Q: The target is an HPt domain-containing protein from Desulfatirhabdium butyrativorans, possibly a single domain of it: MDFKTIAGNLGLDEEDIVEVAQLFIQTAPGELEKLAQAQRNMDAKLAAEAAHSIKGSSSTLGLDETAKLAQIVVKQGREKDLEGLKSSLPRLIQELQHTVASLSQQIKDRTG

The starting design is a 91-residue minibinder: HLTPEEKAENAKKVIELLKQVSALSKEQFKDYDAAVKAGKPEAVKDQLEIALLMIEKMVEKAEELLDPKEADLVKTMKENYKDLEELKKKV

Predicted complex (target, then binder):
Amino acid sequence: MDFKTIAGNLGLDEEDIVEVAQLFIQTAPGELEKLAQAQRNMDAKLAAEAAHSIKGSSSTLGLDETAKLAQIVVKQGREKDLEGLKSSLPRLIQELQHTVASLSQQIKDRTG
Amino acid sequence: HLTPEEKAENAKKVIELLKQVSALSKEQFKDYDAAVKAGKPEAVKDQLEIALLMIEKMVEKAEELLDPKEADLVKTMKENYKDLEELKKKV
């Protein structure tokens, strides 16, 4: 989803969304590392904690697909559904990486 | 420049978004406050900063677009901002 669409959905200017998105991008490496650790260790609690953080940040920006996958991981982590997490953790990691890459490229295109 | 119809539609969108953000920010406060009380303030620091910045932008836009009759909604958002800002001091 591009910044023009995000801004239009939120009723904000693109410049406002860029500032919030930069902060989201800045935080993403830490969350990705926590998800990777949760996947390696089968750590349902860490998965839920990292996913809850991602859900909050992505919901704030209206990044619905990222937030939806994050909510699935939150639920599965709290329920200790390790079989579900084997599927959902890689999907959330890929989605977050894709979202961050897309937002990062759009910021680069705007600056130049 | 927006037409009168475009301004009215944007105002309607902003009202709905402020209601959603207000509900979300109250939920965020409960989640973040619980993390701080559990001794894990660093786990929510970045999310607090993102939420505070977004609420700031939403309030600025709301003050620009909304009539004074929507003042209660804007006031609620400013109160939510203050609650999260106070929590950030503990993080």

Where do they meet?

A: All structures and binding effects here are computed predictions, with no experimental measurement behind them. The site is mostly helical. The binder's second helix lays Ile50, Leu53 and Met54 on a largely nonpolar patch that includes the target's Val20, Leu23, Phe24, Thr60 and Leu61. At one end, binder Met58 touches Leu12 in a target loop, while binder Lys57 and Lys61 pair with the target's Asp16, Glu19 and Asp13. At the other, binder Asp31, Asp46 and Gln47 meet the target's His52, Thr27 and Ser53, respectively.

Q: Taking this design as the parent, what does P68E do?

A: Predicted affinity is essentially unchanged, so the parent stays. Position 68 lies in a binder loop, where neither proline nor glutamate makes lasting contact with the target.

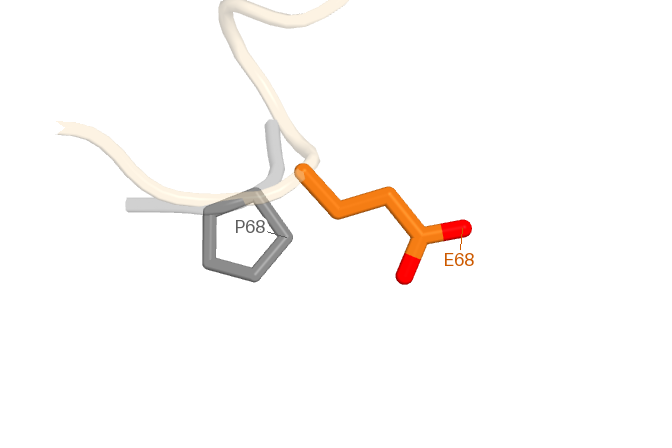
P68E, with no target residue near enough to draw; close-ups show the old side chain in gray, the new in orange and target residues in blue. Here and below, any dashes link polar atoms that lie close in one sampled model; the text counts only contacts that most of the models share.

Q: What about D31N/I50V/K57E/M58V?

A: This mutant underperforms in silico and is dropped. It has no reliable placement on the target, so its contacts are unknown. All the replaced residues touch the target in the parent. Glutamate at binder position 57 would face the target's acidic Asp16 and Glu19, a plausible source of repulsion, but no single replacement can be blamed.

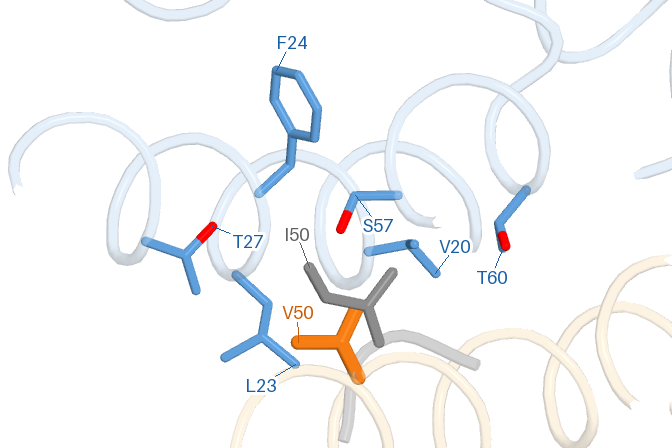
I50V, with the mutant laid onto the parent's pose, near target Val20, Leu23, Phe24 and Thr60.

Q: And L53I?

A: It is expected to be a weaker binder and is not kept. The parent's Leu53, in the second helix, rests against target Glu19 and Val20, while the mutant's pose is uncertain. Isoleucine branches closer to the backbone, which may suit this spot or the helix less well.

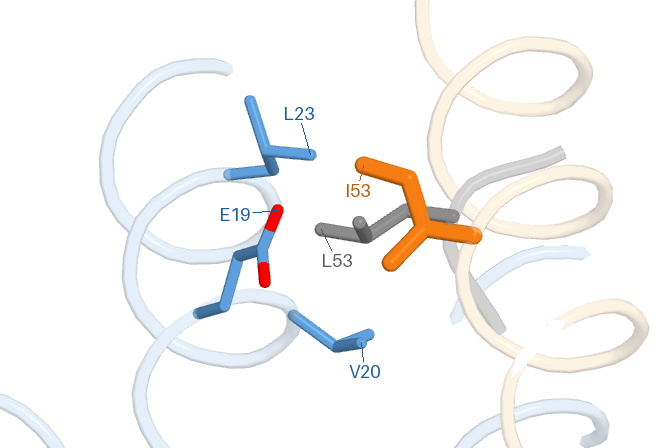
L53I beside target Glu19, Val20 and Leu23.

Q: How does D46N fare?

A: Predicted affinity rises, and this mutant becomes the parent. Like the aspartate, binder Asn46 lies against target Thr27, but it adds a hydrogen bond to target Glu31. Binder Gln47 also gains packing and a hydrogen bond with target His52. The likely benefit is that a neutral amide can donate a hydrogen bond to a carboxylate that aspartate would repel.

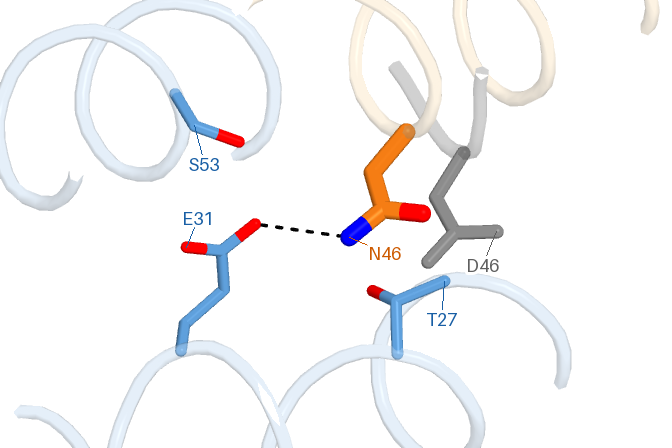
D46N with target Thr27, Glu31 and Ser53.

Q: What happens with I50R?

A: It scores below the parent and is set aside. In this parent, binder Ile50 nestles among target Leu23, Phe24, Ser57 and Thr60. The arginine mutant cannot be placed with confidence, perhaps because a long, charged side chain is hard to bury there.

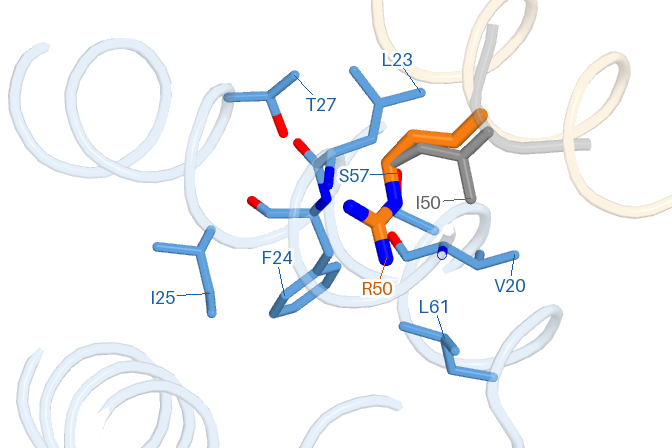
I50R, with the mutant laid onto the parent's pose, near target Leu23, Phe24, Thr27 and Ser57.

Q: And I50P at the same position?

A: Predicted affinity falls sharply, so the parent stands. No dependable pose emerges. Proline would give up much of isoleucine's reach toward target Leu23 and Phe24, and, lacking a backbone NH, it probably distorts the binder's main contact helix too.

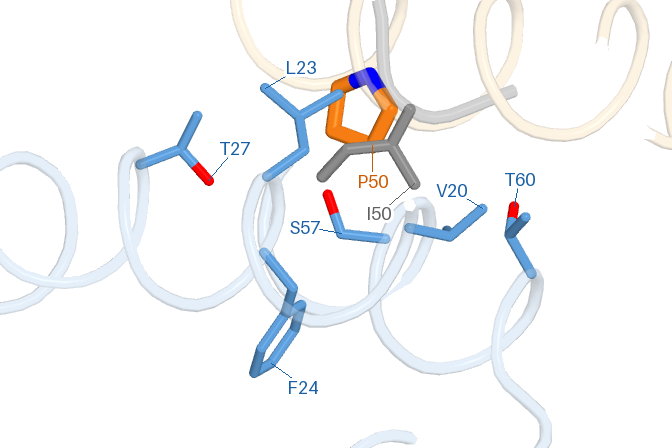
I50P near target Leu23, Phe24, Ser57 and Thr60.

Q: What does K57L do?

A: It is predicted to diminish binding and is discarded. Binder Lys57 lies along target Leu12, Asp16 and Glu19 and forms salt bridges with the two acids. The mutant's pose is unresolved, but leucine cannot make those bridges, which suggests the charge matters.

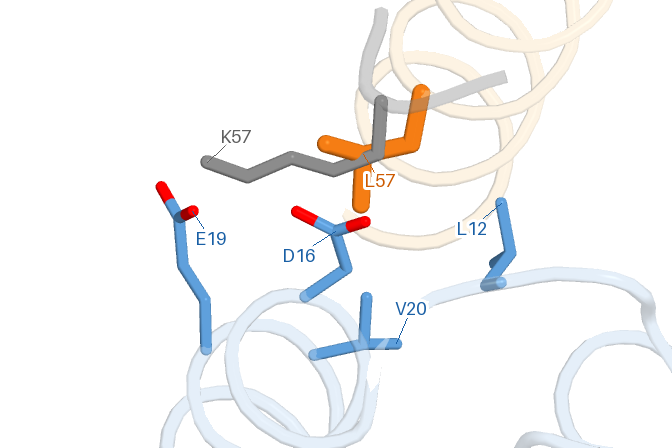
K57L facing target Leu12, Asp16, Glu19 and Val20.

Q: What about M58W?

A: It outperforms the parent in silico and takes its place. Binder Met58 touches only target Leu12, whereas tryptophan covers both Leu10 and Leu12 and hydrogen-bonds to the backbone of Leu10. Nearby, binder Met54 gains target Leu12 and loses Leu61. The indole seems to suit this spot by offering a broad nonpolar face together with an NH donor.

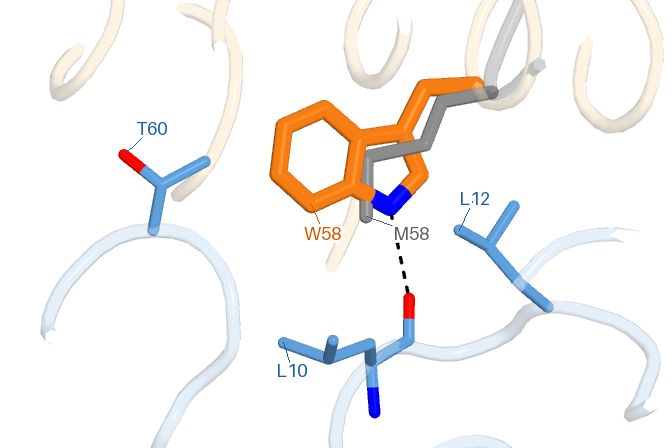
M58W with target Leu10, Leu12 and Thr60.

Q: How does A43V/Q47W/M54I/K57L compare?

A: This combination is expected to be a weaker binder, and none of it is kept. Binder Val43 packs against target Glu49 and His52, where alanine only grazes the surface. However, binder Trp47 rests on target Gly56 and Ser57 without glutamine's hydrogen bonds to His52. Binder Ile54 keeps target Val20 and Thr60 but loses Leu10 and Leu12, and binder Leu57 lacks the salt bridges. Target Thr60 also loses its contacts with binder Gln28 and Ile50. Only K57L has been seen alone, so the others' shares are unclear.

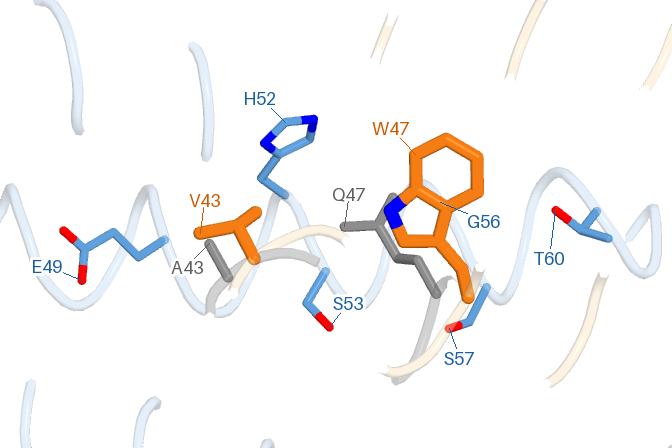
Q47W and A43V near target Glu49, His52, Ser53, Gly56 and Ser57.

Q: And I50V by itself?

A: It scores below the parent, which is retained. Binder Val50 still touches target Leu23 and Ser57 but no longer reaches Phe24 or Thr60. Being one carbon smaller, it may fill the patch less completely in this setting.

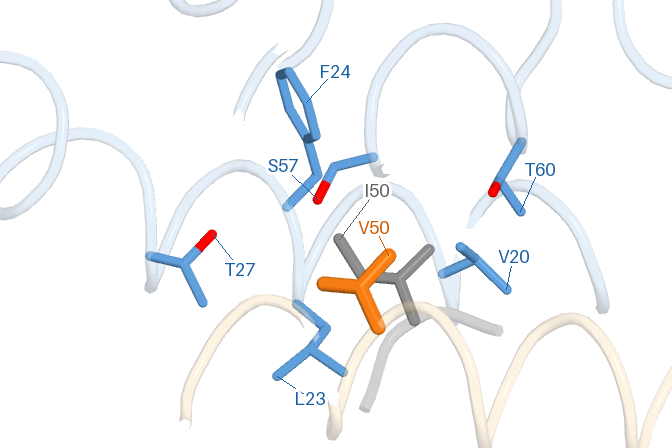
I50V among target Leu23, Phe24, Ser57 and Thr60.

Q: What about I50V/E79K/Y81R/E86K?

A: Predicted affinity falls, and the mutant is dropped. Binder Val50 keeps target Thr60 this time, along with Leu23 and Ser57, but still misses Phe24. The other replacements make the binder's third helix more positive, with no persistent target contact before or after.

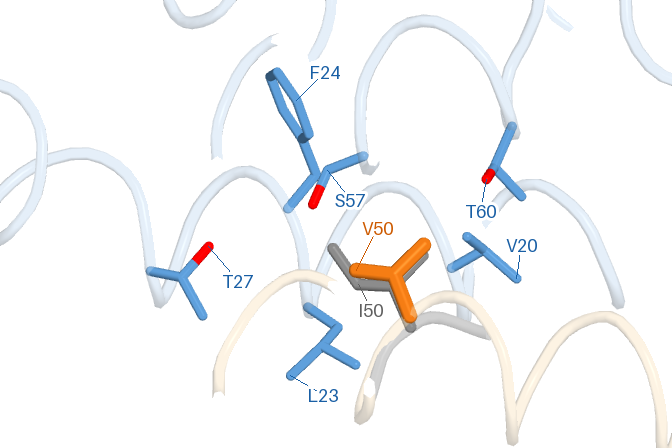
I50V in this combination, near target Leu23, Phe24, Ser57 and Thr60.

Q: What does A23K do?

A: It performs about level with the parent in silico and is not adopted. Position 23 is in the binder's first helix, and neither alanine nor lysine there engages the target steadily.

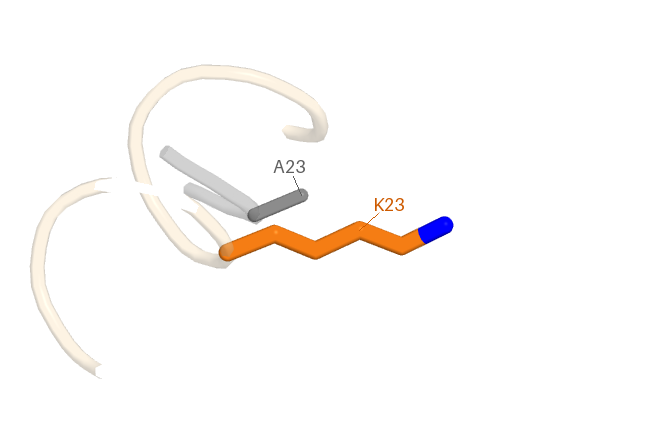
A23K, with no target residue near enough to draw.

Q: And K61Y?

A: This replacement is predicted to diminish binding, so lysine stays. Binder Tyr61 packs against target Gly11 and Leu12 and hydrogen-bonds to the Gly11 backbone. In exchange, the salt bridge to target Asp13 disappears, as does binder Met54's contact with target Leu12. The new contacts apparently do not make up for those losses.

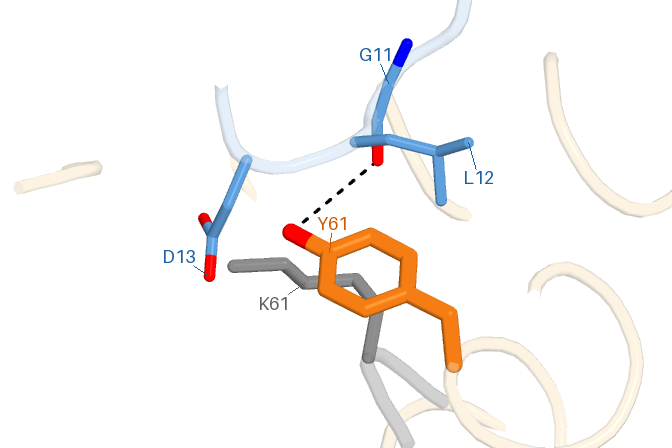
K61Y beside target Gly11, Leu12 and Asp13.

Q: How does N46I fare?

A: It underperforms in silico and is not carried forward. Binder Ile46 still touches target Thr27 but cannot hydrogen-bond to Glu31. Binder Lys13 gains a hydrogen bond to the backbone of target Gly8, while binder Gln47 loses one to the target's His52 backbone and binder Met54 loses target Leu10. Asparagine's advantage over both aspartate and isoleucine points to the value of a donor here, beyond simply removing a charge.

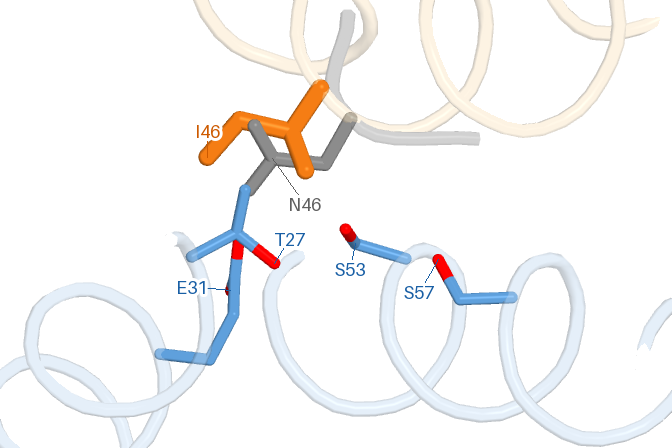
N46I with target Thr27, Glu31, Ser53 and Ser57.

Q: What about W58F?

A: The mutant is expected to be a weaker binder, and tryptophan remains. Binder Phe58 still covers target Leu10 and Leu12 but has no NH for the Leu10 backbone. Binder Met54 also loses both leucines, and binder Gln28 its hydrogen bond to target Thr60. An aromatic ring alone seems insufficient; tryptophan's donor, its size or both probably matter.

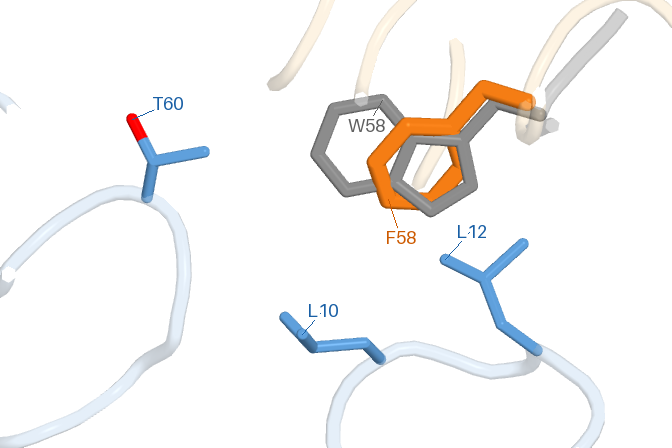
W58F with target Leu10, Leu12 and Thr60.

Q: What happens with A23K/I50V/A62I/Y81R?

A: Predicted affinity rises markedly, making this the new parent. Binder Val50 touches target Leu23, Ser57 and Thr60 but not Phe24, and binder positions 23, 62 and 81 have no steady target contact before or after. Elsewhere, binder Lys13 gains target Gly11 and binder Met54 gains target Ile17. Binder Asp31 trades its hydrogen bond to target His52 for packing, and the hydrogen bonds from binder Gln28 to target Thr60 and binder Gln47 to the His52 backbone are lost.

These contacts do not explain so large a gain. A62I, the only replacement not seen before, might adjust how the binder's helices pack, but it never appears alone, so the credit belongs to the combination.

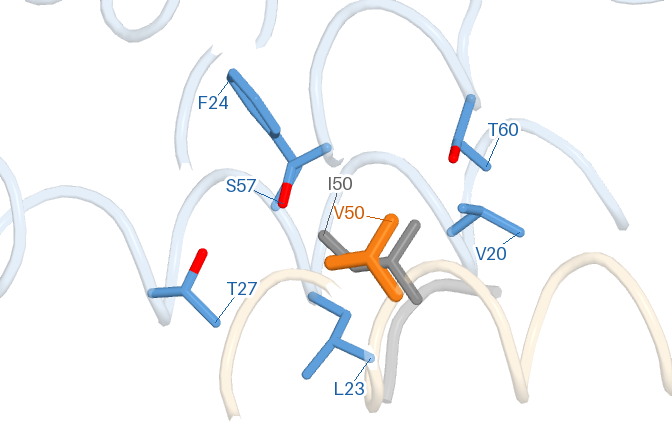
I50V in this combination, among target Val20, Leu23, Phe24, Ser57 and Thr60.

Q: And A43V on this parent?

A: It scores below the parent and is dropped. Both alanine and valine at binder position 43 touch target Glu49, so the extra bulk brings no new partner. Meanwhile, binder Asp31 loses target His52, and binder Lys57 its salt bridge to target Asp16. Valine may shift the helix slightly.

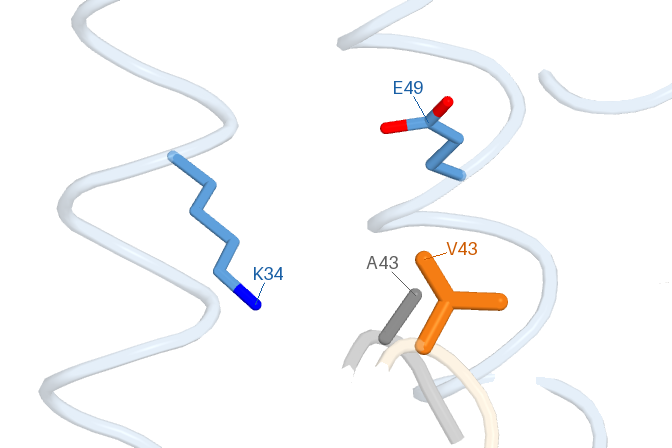
A43V near target Lys34 and Glu49.

Q: Which design comes out best overall?

A: The one carrying A23K/D46N/I50V/M58W/A62I/Y81R. It has a confidently modelled interface and is expected to be a much stronger binder than the starting design.

Its sequence is: HLTPEEKAENAKKVIELLKQVSKLSKEQFKDYDAAVKAGKPEAVKNQLEVALLMIEKWVEKIEELLDPKEADLVKTMKENRKDLEELKKKV

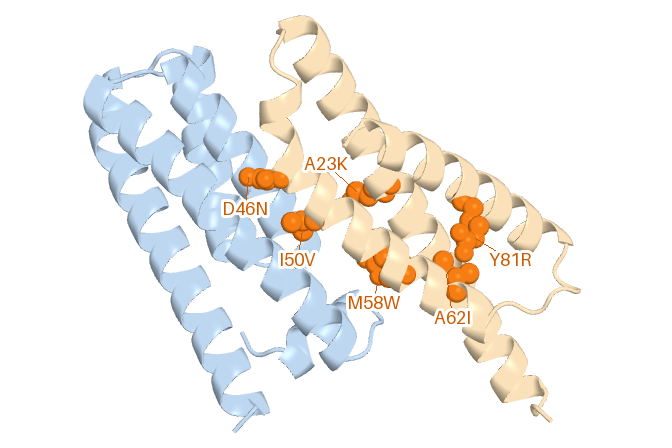
The whole final complex, with the target pale blue, the binder pale orange and side chains that differ from the start as orange spheres.

Q: What does this target want from a binder?

A: The predictions favor a helix with a nonpolar middle and well-matched polar groups on either side. In the middle, binder Leu53, Met54 and a branched aliphatic residue at 50 cover the patch around target Val20, Leu23 and Thr60. Isoleucine is preferred at 50 as a single change, though valine serves in the best combination.

At one end, the predictions favor binder Trp58 for the target's Leu10 backbone and Leu12, with lysines at 57 and 61 for target Asp16, Glu19 and Asp13. At the other, they favor binder Asn46 as a neutral donor to target Glu31 and a small alanine at 43, with binder Gln47 retained against target His52.

They disfavor proline or arginine at binder position 50, isoleucine at 53, an acidic or purely nonpolar residue at 46, a smaller side chain at 58, and giving up either lysine's salt bridges for packing.